Side-chain substitutions at the interface between a nanobody and an HU domain-containing protein

The starting design is a 126-residue nanobody (VHH) that sits against its target, an HU domain-containing protein, using all three complementarity-determining regions (CDRs). The structures and binding effects described here are computed predictions, not experimental findings.

Target sequence, possibly a single domain of the protein: MSDKKDLSIYIEAIKARFAMTDDENKATHKLSTKEVADAINELNPSCAASAQDVYDAMFEAGFVFRAPRGTSGLRFKWLLIEK

Starting nanobody: QVQLQESGGGLVQAGGSLRLSCAASERISNLFGMGWFRQGPGKEREFAAAIIWDEGFTYYADSVKGRFTISRDNDKNTVYLQMNSLKPDDTAVYYCAATTPTSPRRLTSLKDYDYWGQGTQVTVSS

The predicted pose of the binder on its target:
């Protein structure tokens, strides 16, 4: 049984710095879910957010997860535009 | 056209184990995830397990959590379902499915899967 970890404060922090995009050519950052989780855990090491918790939170927040063109479709990234 | 083929089904006694496999007939471009659904006698098809292909994140229905394990072999475009501690209530046709959405999706919903296998019967006797 999964208990949802509340990452809303970190999601709000991400939104303060980054806008969403579905256009990979406009994205300034293309981050794996692990990379986002690492950034959260660097900000608050006691958070212990798993990559899966972060995936679920980013998805619920409406961020866009895409495989960039020119890949085999095996590497999905979150598309972000730095404000 | 991509075809999904399940194997490994059969008859097993309660408490036993089976390992299901599902292979795609060719590489699926932009594969996001694969999963297993099951339909028991007189029941609607329901979610059992899923895996996000690239990240390896797994999701399970509560009824199978702790007993079933989904895994994949990236090089073979194959997903596996290890089913342990089987119960008569696990009797069902098990369907493999794959999805390639342009945006993130919940892997627990039937309607979000683009490719389906023909199903393999699992029967658990008491």
């Amino acid at each position: 049984m999964s208990d949802k970890k509340d990452l809303s404060i970190y999601i709000e922090a991400i939104k303060a710095r980054f806008a969403m995009t579905d256009d990979e050519n406009k994205a300034t950052h293309k981050l794996s879910t692990k990379e986002v989780a690492d950034a959260i855990n660097e900000l608050n090491p006691s958070c212990a957010a798993s990559a899966q918790d972060v995936y679920d939170a980013m998805f619920e927040a409406g961020f866009v997860f895409r495989a960039p063109r020119g890949t085999s479709g095996l590497r999905f990234k979150w598309l972000l535009i730095e404000k | 056209q991509v075809q999904l083929q399940e194997s490994g089904g059969g008859l097993v006694q309660a408490g036993g184990s089976l390992r299901l496999s599902c292979a795609a007939s060719e590489r699926i471009s932009n594969l996001f995830g694969m999963g297993w659904f099951r339909q028991g006698p007189g029941k609607e098809r329901e979610f059992a397990a899923a895996i996000i292909w690239d990240e390896g994140f797994t999701y399970y229905a509560d009824s199978v959590k702790g007993r079933f394990t989904i895994s994949r072999d990236n090089d073979k475009n194959t997903v596996y379902l290890q089913m342990n501690s089987l119960k008569p209530d696990d009797t069902a046709v098990y369907y493999c499915a794959a999805t390639t959405p342009t945006s993130p999706r919940r892997l627990t919903s039937l309607k979000d899967y683009d490719y389906w296998g023909q199903g393999t019967q699992v029967t658990v006797s008491s």

Numbering runs sequentially along each chain, without an antibody scheme. CDR2 supplies most of the contacting residues: Ile52 and Phe57 meet target Tyr55, Thr58 and Tyr59 hydrogen-bond to the same helix, and Asp54 and Glu55 reach target Phe76 and Phe65, respectively. Phe32 of CDR1 lies among the target's aromatic rings, while CDR3 touches target Phe59, Glu60, Phe65 and Arg66. Framework Asp62 rests against target Met1. Each mutant is made from and compared with the parent, meaning the best design at that point.

1. Should the binder carry Y59K, its predicted affinity for the target falls. In the parent, Tyr59 lies against target Gln52 and Asp56 and hydrogen-bonds to the latter. Lysine could in principle pair with that aspartate, but the mutant cannot be placed reliably, suggesting that a flexible cation is a poor replacement for the ring and its hydroxyl.

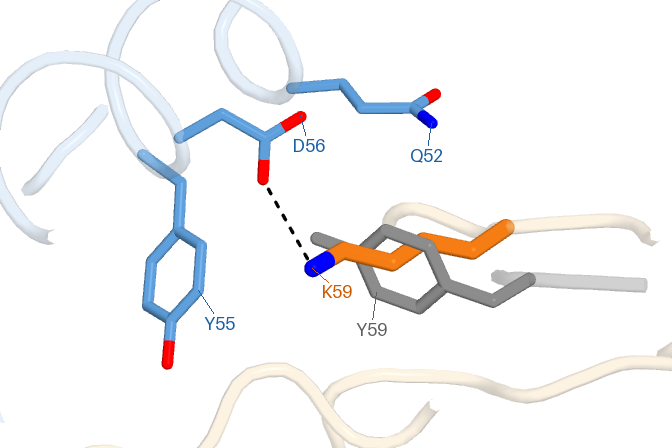
Y59K beside target Gln52, Tyr55 and Asp56, with the old side chain in gray, the new one in orange and target residues in blue. These views use one predicted model apiece and draw its polar contacts as dashes; only those that persist from model to model count as bonds in the text.

2. Given T102N, the mutant is expected to roughly equal the parent in binding. This CDR3 residue hydrogen-bonds to target Arg66 through its backbone, and asparagine keeps that bond, which probably explains the tolerance. With no clear gain, the parent retains threonine.

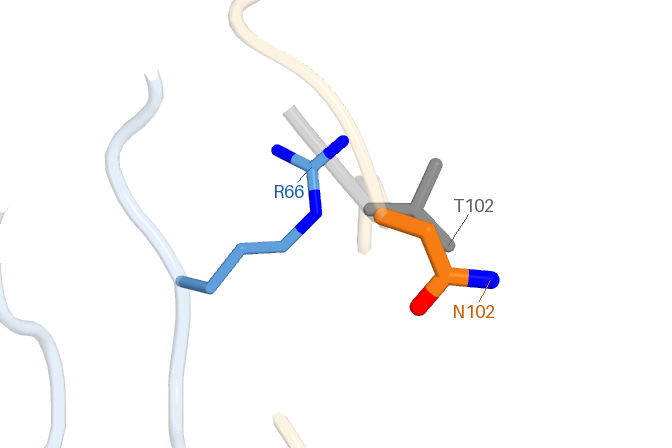
T102N beside target Arg66.

3. In the modelled complex, the F57P mutant binds less favorably than the parent. Binder Phe57 spans target Thr33, Ala51, Gln52 and Tyr55, whereas the proline mutant has no well-defined pose. Proline both removes a broad aromatic surface and restricts the backbone, and either effect could be responsible.

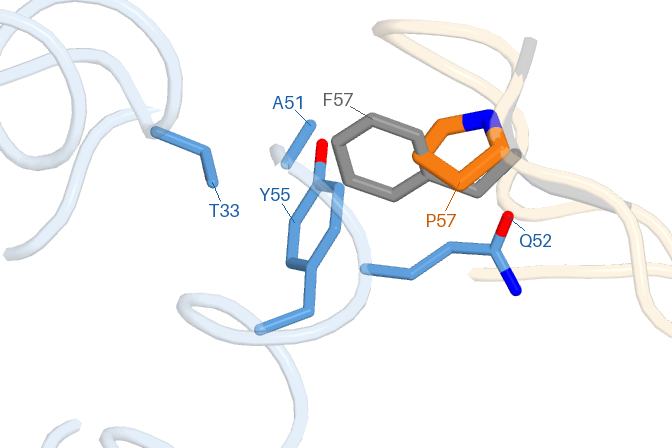
F57P with target Thr33, Ala51, Gln52 and Tyr55.

4. Predicted binding after F32S is weaker. Binder Phe32 nestles among target Tyr55, Phe65 and Phe76. The mutant's contacts are uncertain, but a small polar serine would presumably leave this aromatic cluster poorly covered.

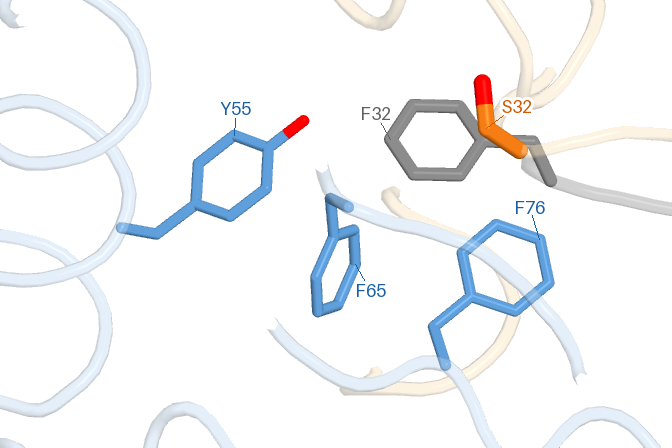
F32S with target Tyr55, Phe65 and Phe76.

5. Computed affinity after E55D stands below that of the parent. Binder Glu55 rests on target Phe65, and no dependable arrangement emerges with aspartate. Because the charge is unchanged and the side chain is one methylene shorter, reach or nonpolar contact with the ring is the likely loss.

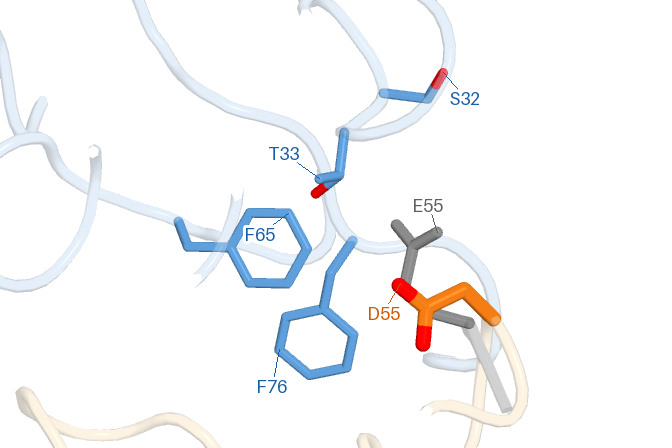
E55D superimposed on the parent's pose, with target Ser32, Thr33, Phe65 and Phe76.

6. Should the binder carry Y59V, its affinity is predicted to drop. Valine cannot reproduce the hydrogen bond from tyrosine to target Asp56, and where the mutant sits is unclear. Together with the lysine result, this suggests that neither positive charge nor a small hydrophobic group replaces a ring with a polar tip.

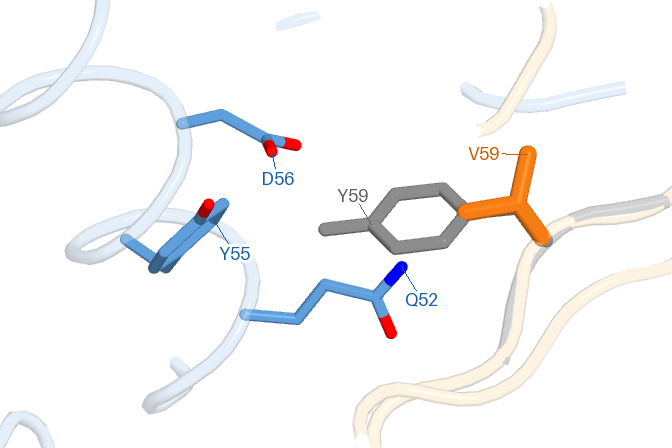
Y59V overlaid on the parent's pose, with target Gln52, Tyr55 and Asp56.

7. Given T102I, the mutant is expected to bind about as well as the parent. The backbone bond to target Arg66 again survives, and binder Arg105 gains a contact with target Phe59 without evident benefit. Position 102 thus appears to accept both polar and nonpolar neutral side chains. The substitution is not carried forward.

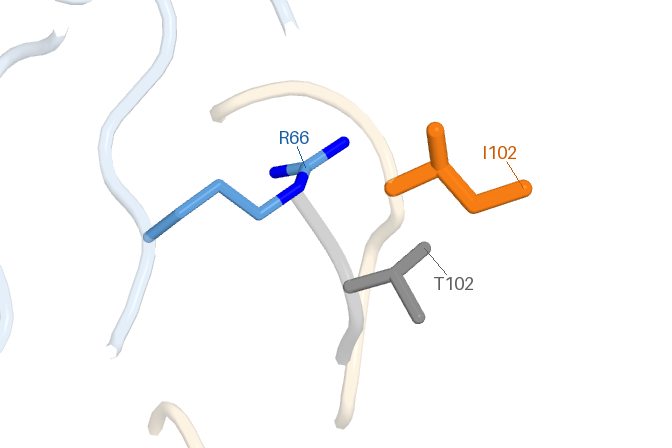
T102I beside target Arg66.

8. As modelled, the I52D mutant binds less favorably than the parent. Binder Ile52 presents a hydrocarbon surface to target Tyr55, and with aspartate the binding geometry is unresolved. Burying a carboxylate against that ring would probably cost hydration with little in return. The starting design remains the parent.

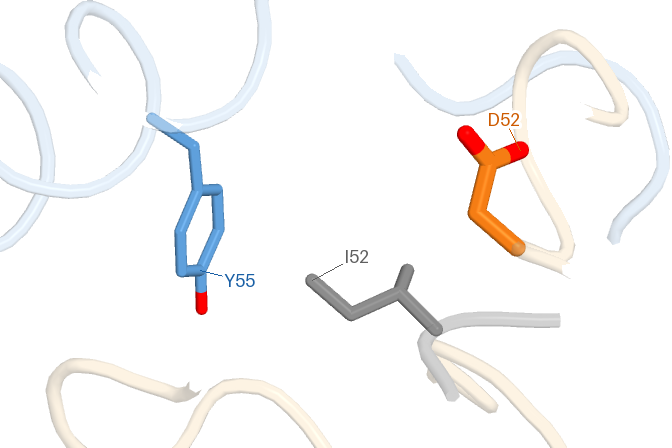
I52D beside target Tyr55.

9. Predicted binding after D54L/P104R is much stronger, and this mutant becomes the parent. In CDR2, Asp54 touches target Leu74 and Arg75 and hydrogen-bonds to the backbone of Phe76; leucine exchanges these contacts for packing against Phe76. In CDR3, Pro104 lies on target Phe59 and Phe65, whereas arginine extends across Phe59, Gly62 and Val64 and hydrogen-bonds to the Phe59 backbone. Binder Thr102 loses its bond to target Arg66. Nonpolar contact with an aromatic ring and a long donor reaching the main chain are both plausible gains, but the paired substitutions do not show how much each contributes.

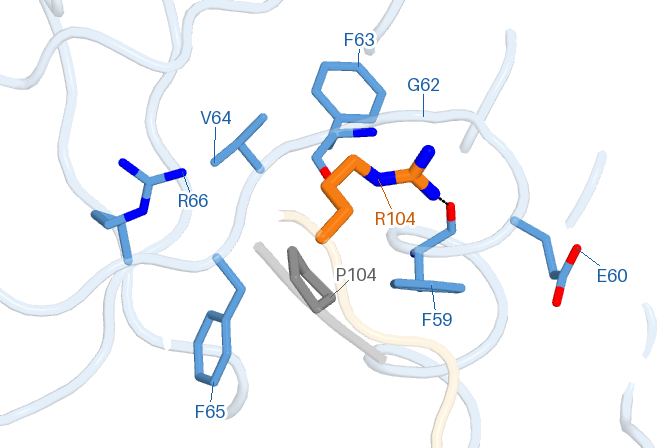
P104R with the target segment that includes Phe59, Gly62, Val64 and Phe65.

10. Computed affinity after E55M/P101D stands far below that of the parent. There, binder Glu55 contacts target Phe65 and binder Pro101 contacts target Phe76; neither replacement can be located with confidence. Aspartate may put charge against a ring and loosen CDR3, while methionine removes a possibly useful carboxylate. The loss cannot be assigned to either alone.

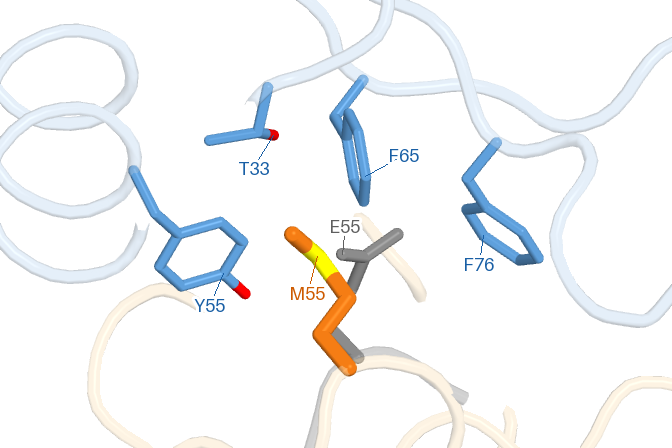
E55M with target Thr33, Tyr55, Phe65 and Phe76.

11. Should the binder carry L54Y, its predicted affinity rises, and the substitution is carried forward. Both leucine and tyrosine lie against target Phe76, so no new partner accounts for the gain. A broader, flatter side chain may simply fit this target loop better.

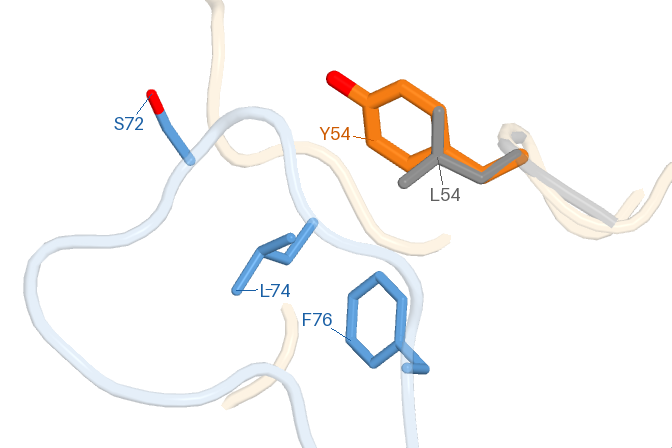
L54Y with target Ser72, Leu74 and Phe76.

12. Given F32Y, the mutant is expected to fall far short of the parent in binding. Binder Phe32 contacts target Phe65 and Phe76 in this parent. Tyrosine keeps Phe76 and adds a hydrogen bond to target Tyr55, but loses Phe65. Accommodating the hydroxyl may shift the ring, so that the new bond costs more in packing than it returns.

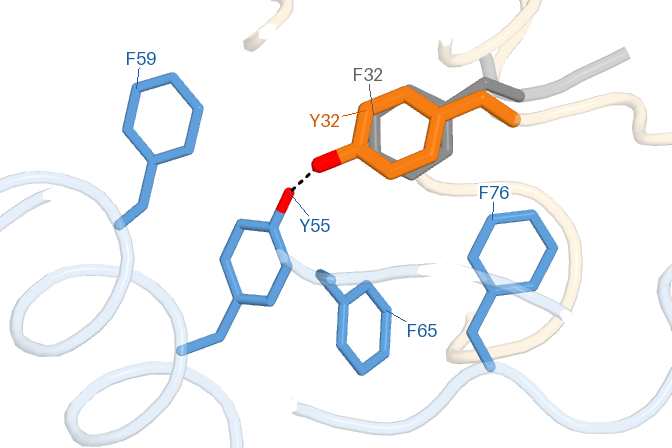
F32Y with target Tyr55, Phe59, Phe65 and Phe76.

13. In the computed complex, the Y54R mutant binds far less favorably than the parent. The contact between binder Tyr54 and target Phe76 gives way to an uncertain pose. Since leucine and tyrosine both serve better, the site seems to prefer an uncharged packing surface to sheer length. Repulsion from target Arg75 in the same loop is also possible.

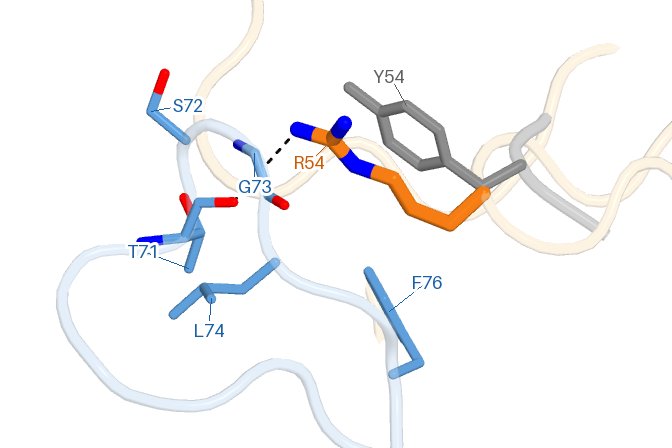
Y54R with target Thr71, Ser72, Gly73, Leu74 and Phe76.

14. Modelled binding after R104S/R106N is much weaker. Both binder arginines lean on target Phe59; Arg104 also bonds to its backbone and covers Gly62 and Val64, while Arg106 forms a salt bridge with target Glu60. The mutant yields no trustworthy placement. Its short neutral side chains probably lack the necessary reach and charge, although the two effects cannot be separated.

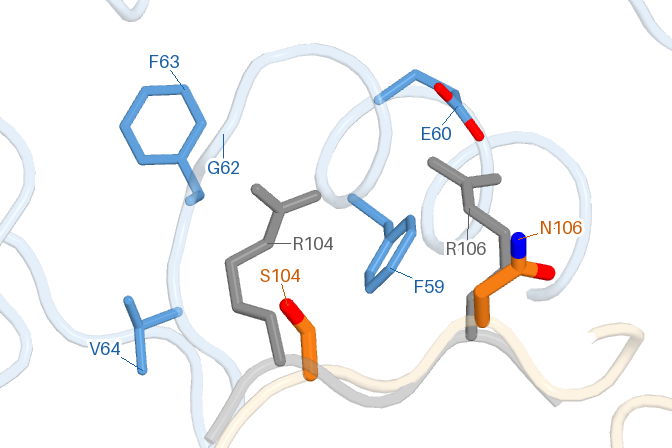
R104S/R106N superimposed on the parent's pose, with target Phe59, Glu60, Gly62, Phe63 and Val64.

15. Predicted affinity after I52L stands above that of the parent, which this mutant now replaces. Leucine meets target Tyr55 as isoleucine does, and the new contacts appear in CDR3. Binder Pro101 now touches target Arg66 and makes a backbone hydrogen bond to it, while binder Arg104 bonds to the backbone of target Phe63. Moving the side-chain branch point may let the nanobody settle slightly differently, with effects beyond the substituted loop.

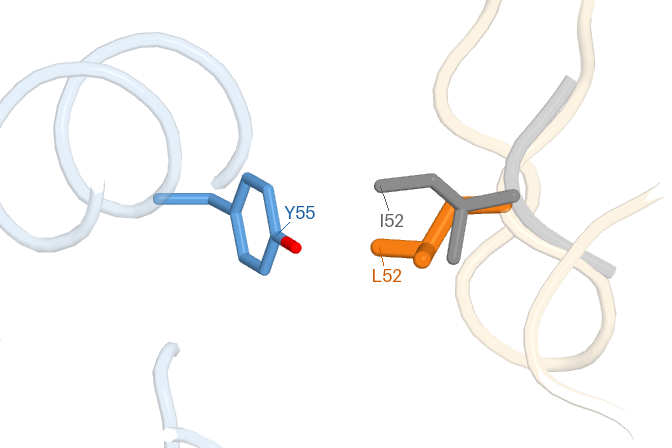
I52L beside target Tyr55.

16. Should the binder carry T102D, its affinity is expected to fall. Threonine and aspartate both only graze target Arg66, so no salt bridge forms, and neighboring binder Pro101 loses its packing against that arginine. Asparagine and isoleucine are tolerated here, albeit in an earlier parent, which suggests that the negative charge disturbs the loop. Threonine is retained.

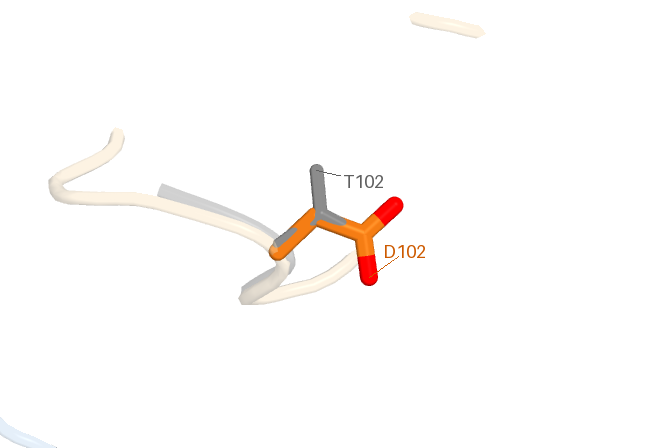
T102D, with no target residue near enough to be drawn.

17. Given W53I/S109K, the mutant is expected to roughly match the parent. Neither position holds a persistent contact with the target before or after substitution. Elsewhere, binder Tyr54 gains contacts with target Phe65 and Arg75, and binder Glu55 hydrogen-bonds to target Thr33. However, binder Phe32 leaves target Phe65, and binder Pro101 loses both its bond and its packing with target Arg66. These indirect changes may offset one another, and the pair is not adopted.

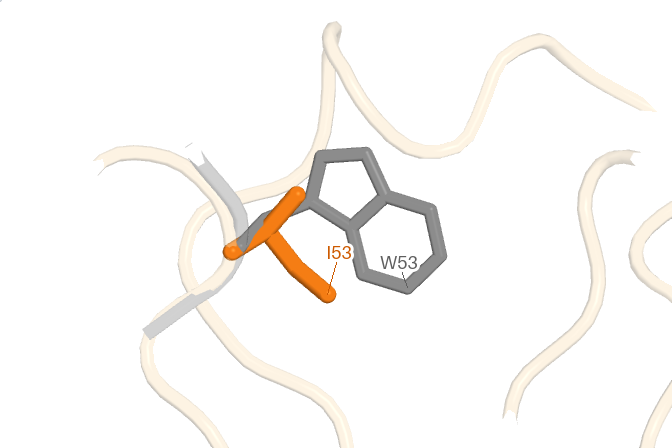
W53I, with no target residue within drawing range.

The best design overall is mutant 15, which carries I52L/D54Y/P104R and is predicted to bind far better than the starting nanobody.

Final sequence: QVQLQESGGGLVQAGGSLRLSCAASERISNLFGMGWFRQGPGKEREFAAAILWYEGFTYYADSVKGRFTISRDNDKNTVYLQMNSLKPDDTAVYYCAATTPTSRRRLTSLKDYDYWGQGTQVTVSS

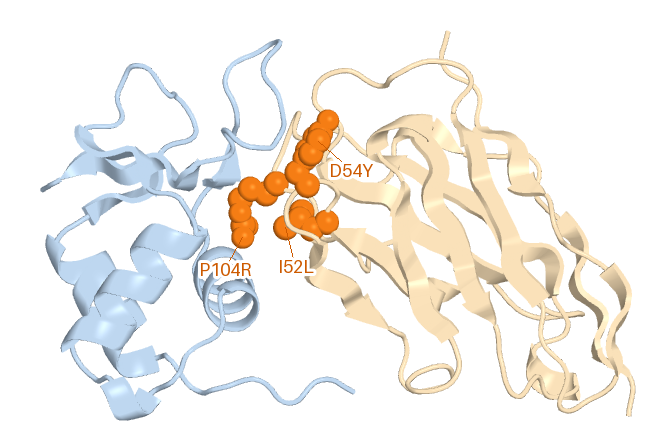
The final complex, with the target in pale blue, the binder in pale orange and side chains that differ from the start as orange spheres.

The final interface is modelled with confidence, and the predictions favor a binder that covers the target's aromatic residues while bonding to the polar groups around them. In CDR1, they favor phenylalanine at 32, against target Phe65 and Phe76. In CDR2, they favor leucine at 52 and phenylalanine at 57 over target Tyr55, with tyrosine at 59 bonding to target Asp56 and the backbone of Thr58 holding target Gln52. Glutamate at 55 appears to supply the reach to target Phe65. Position 54 does best with tyrosine, although its exact partner is less certain: it meets target Phe76 when introduced and Gly73 in the final complex.

In CDR3, the favored arrangement has Pro101 against target Arg66 and Phe76, Arg104 bonding to the target backbone at Phe59 and Phe63, and Arg106 pairing with target Glu60. Neutral substitutions at 102, and the joint change at 53 and 109, make little predicted difference. The predictions argue against aspartate at 52 or 102, arginine at 54, a shorter acid at 55, the E55M/P101D pair, and replacing both interface arginines with short neutral residues. They also disfavor removing the aromatic rings at 32, 57 and 59, or adding even a hydroxyl to the ring at 32.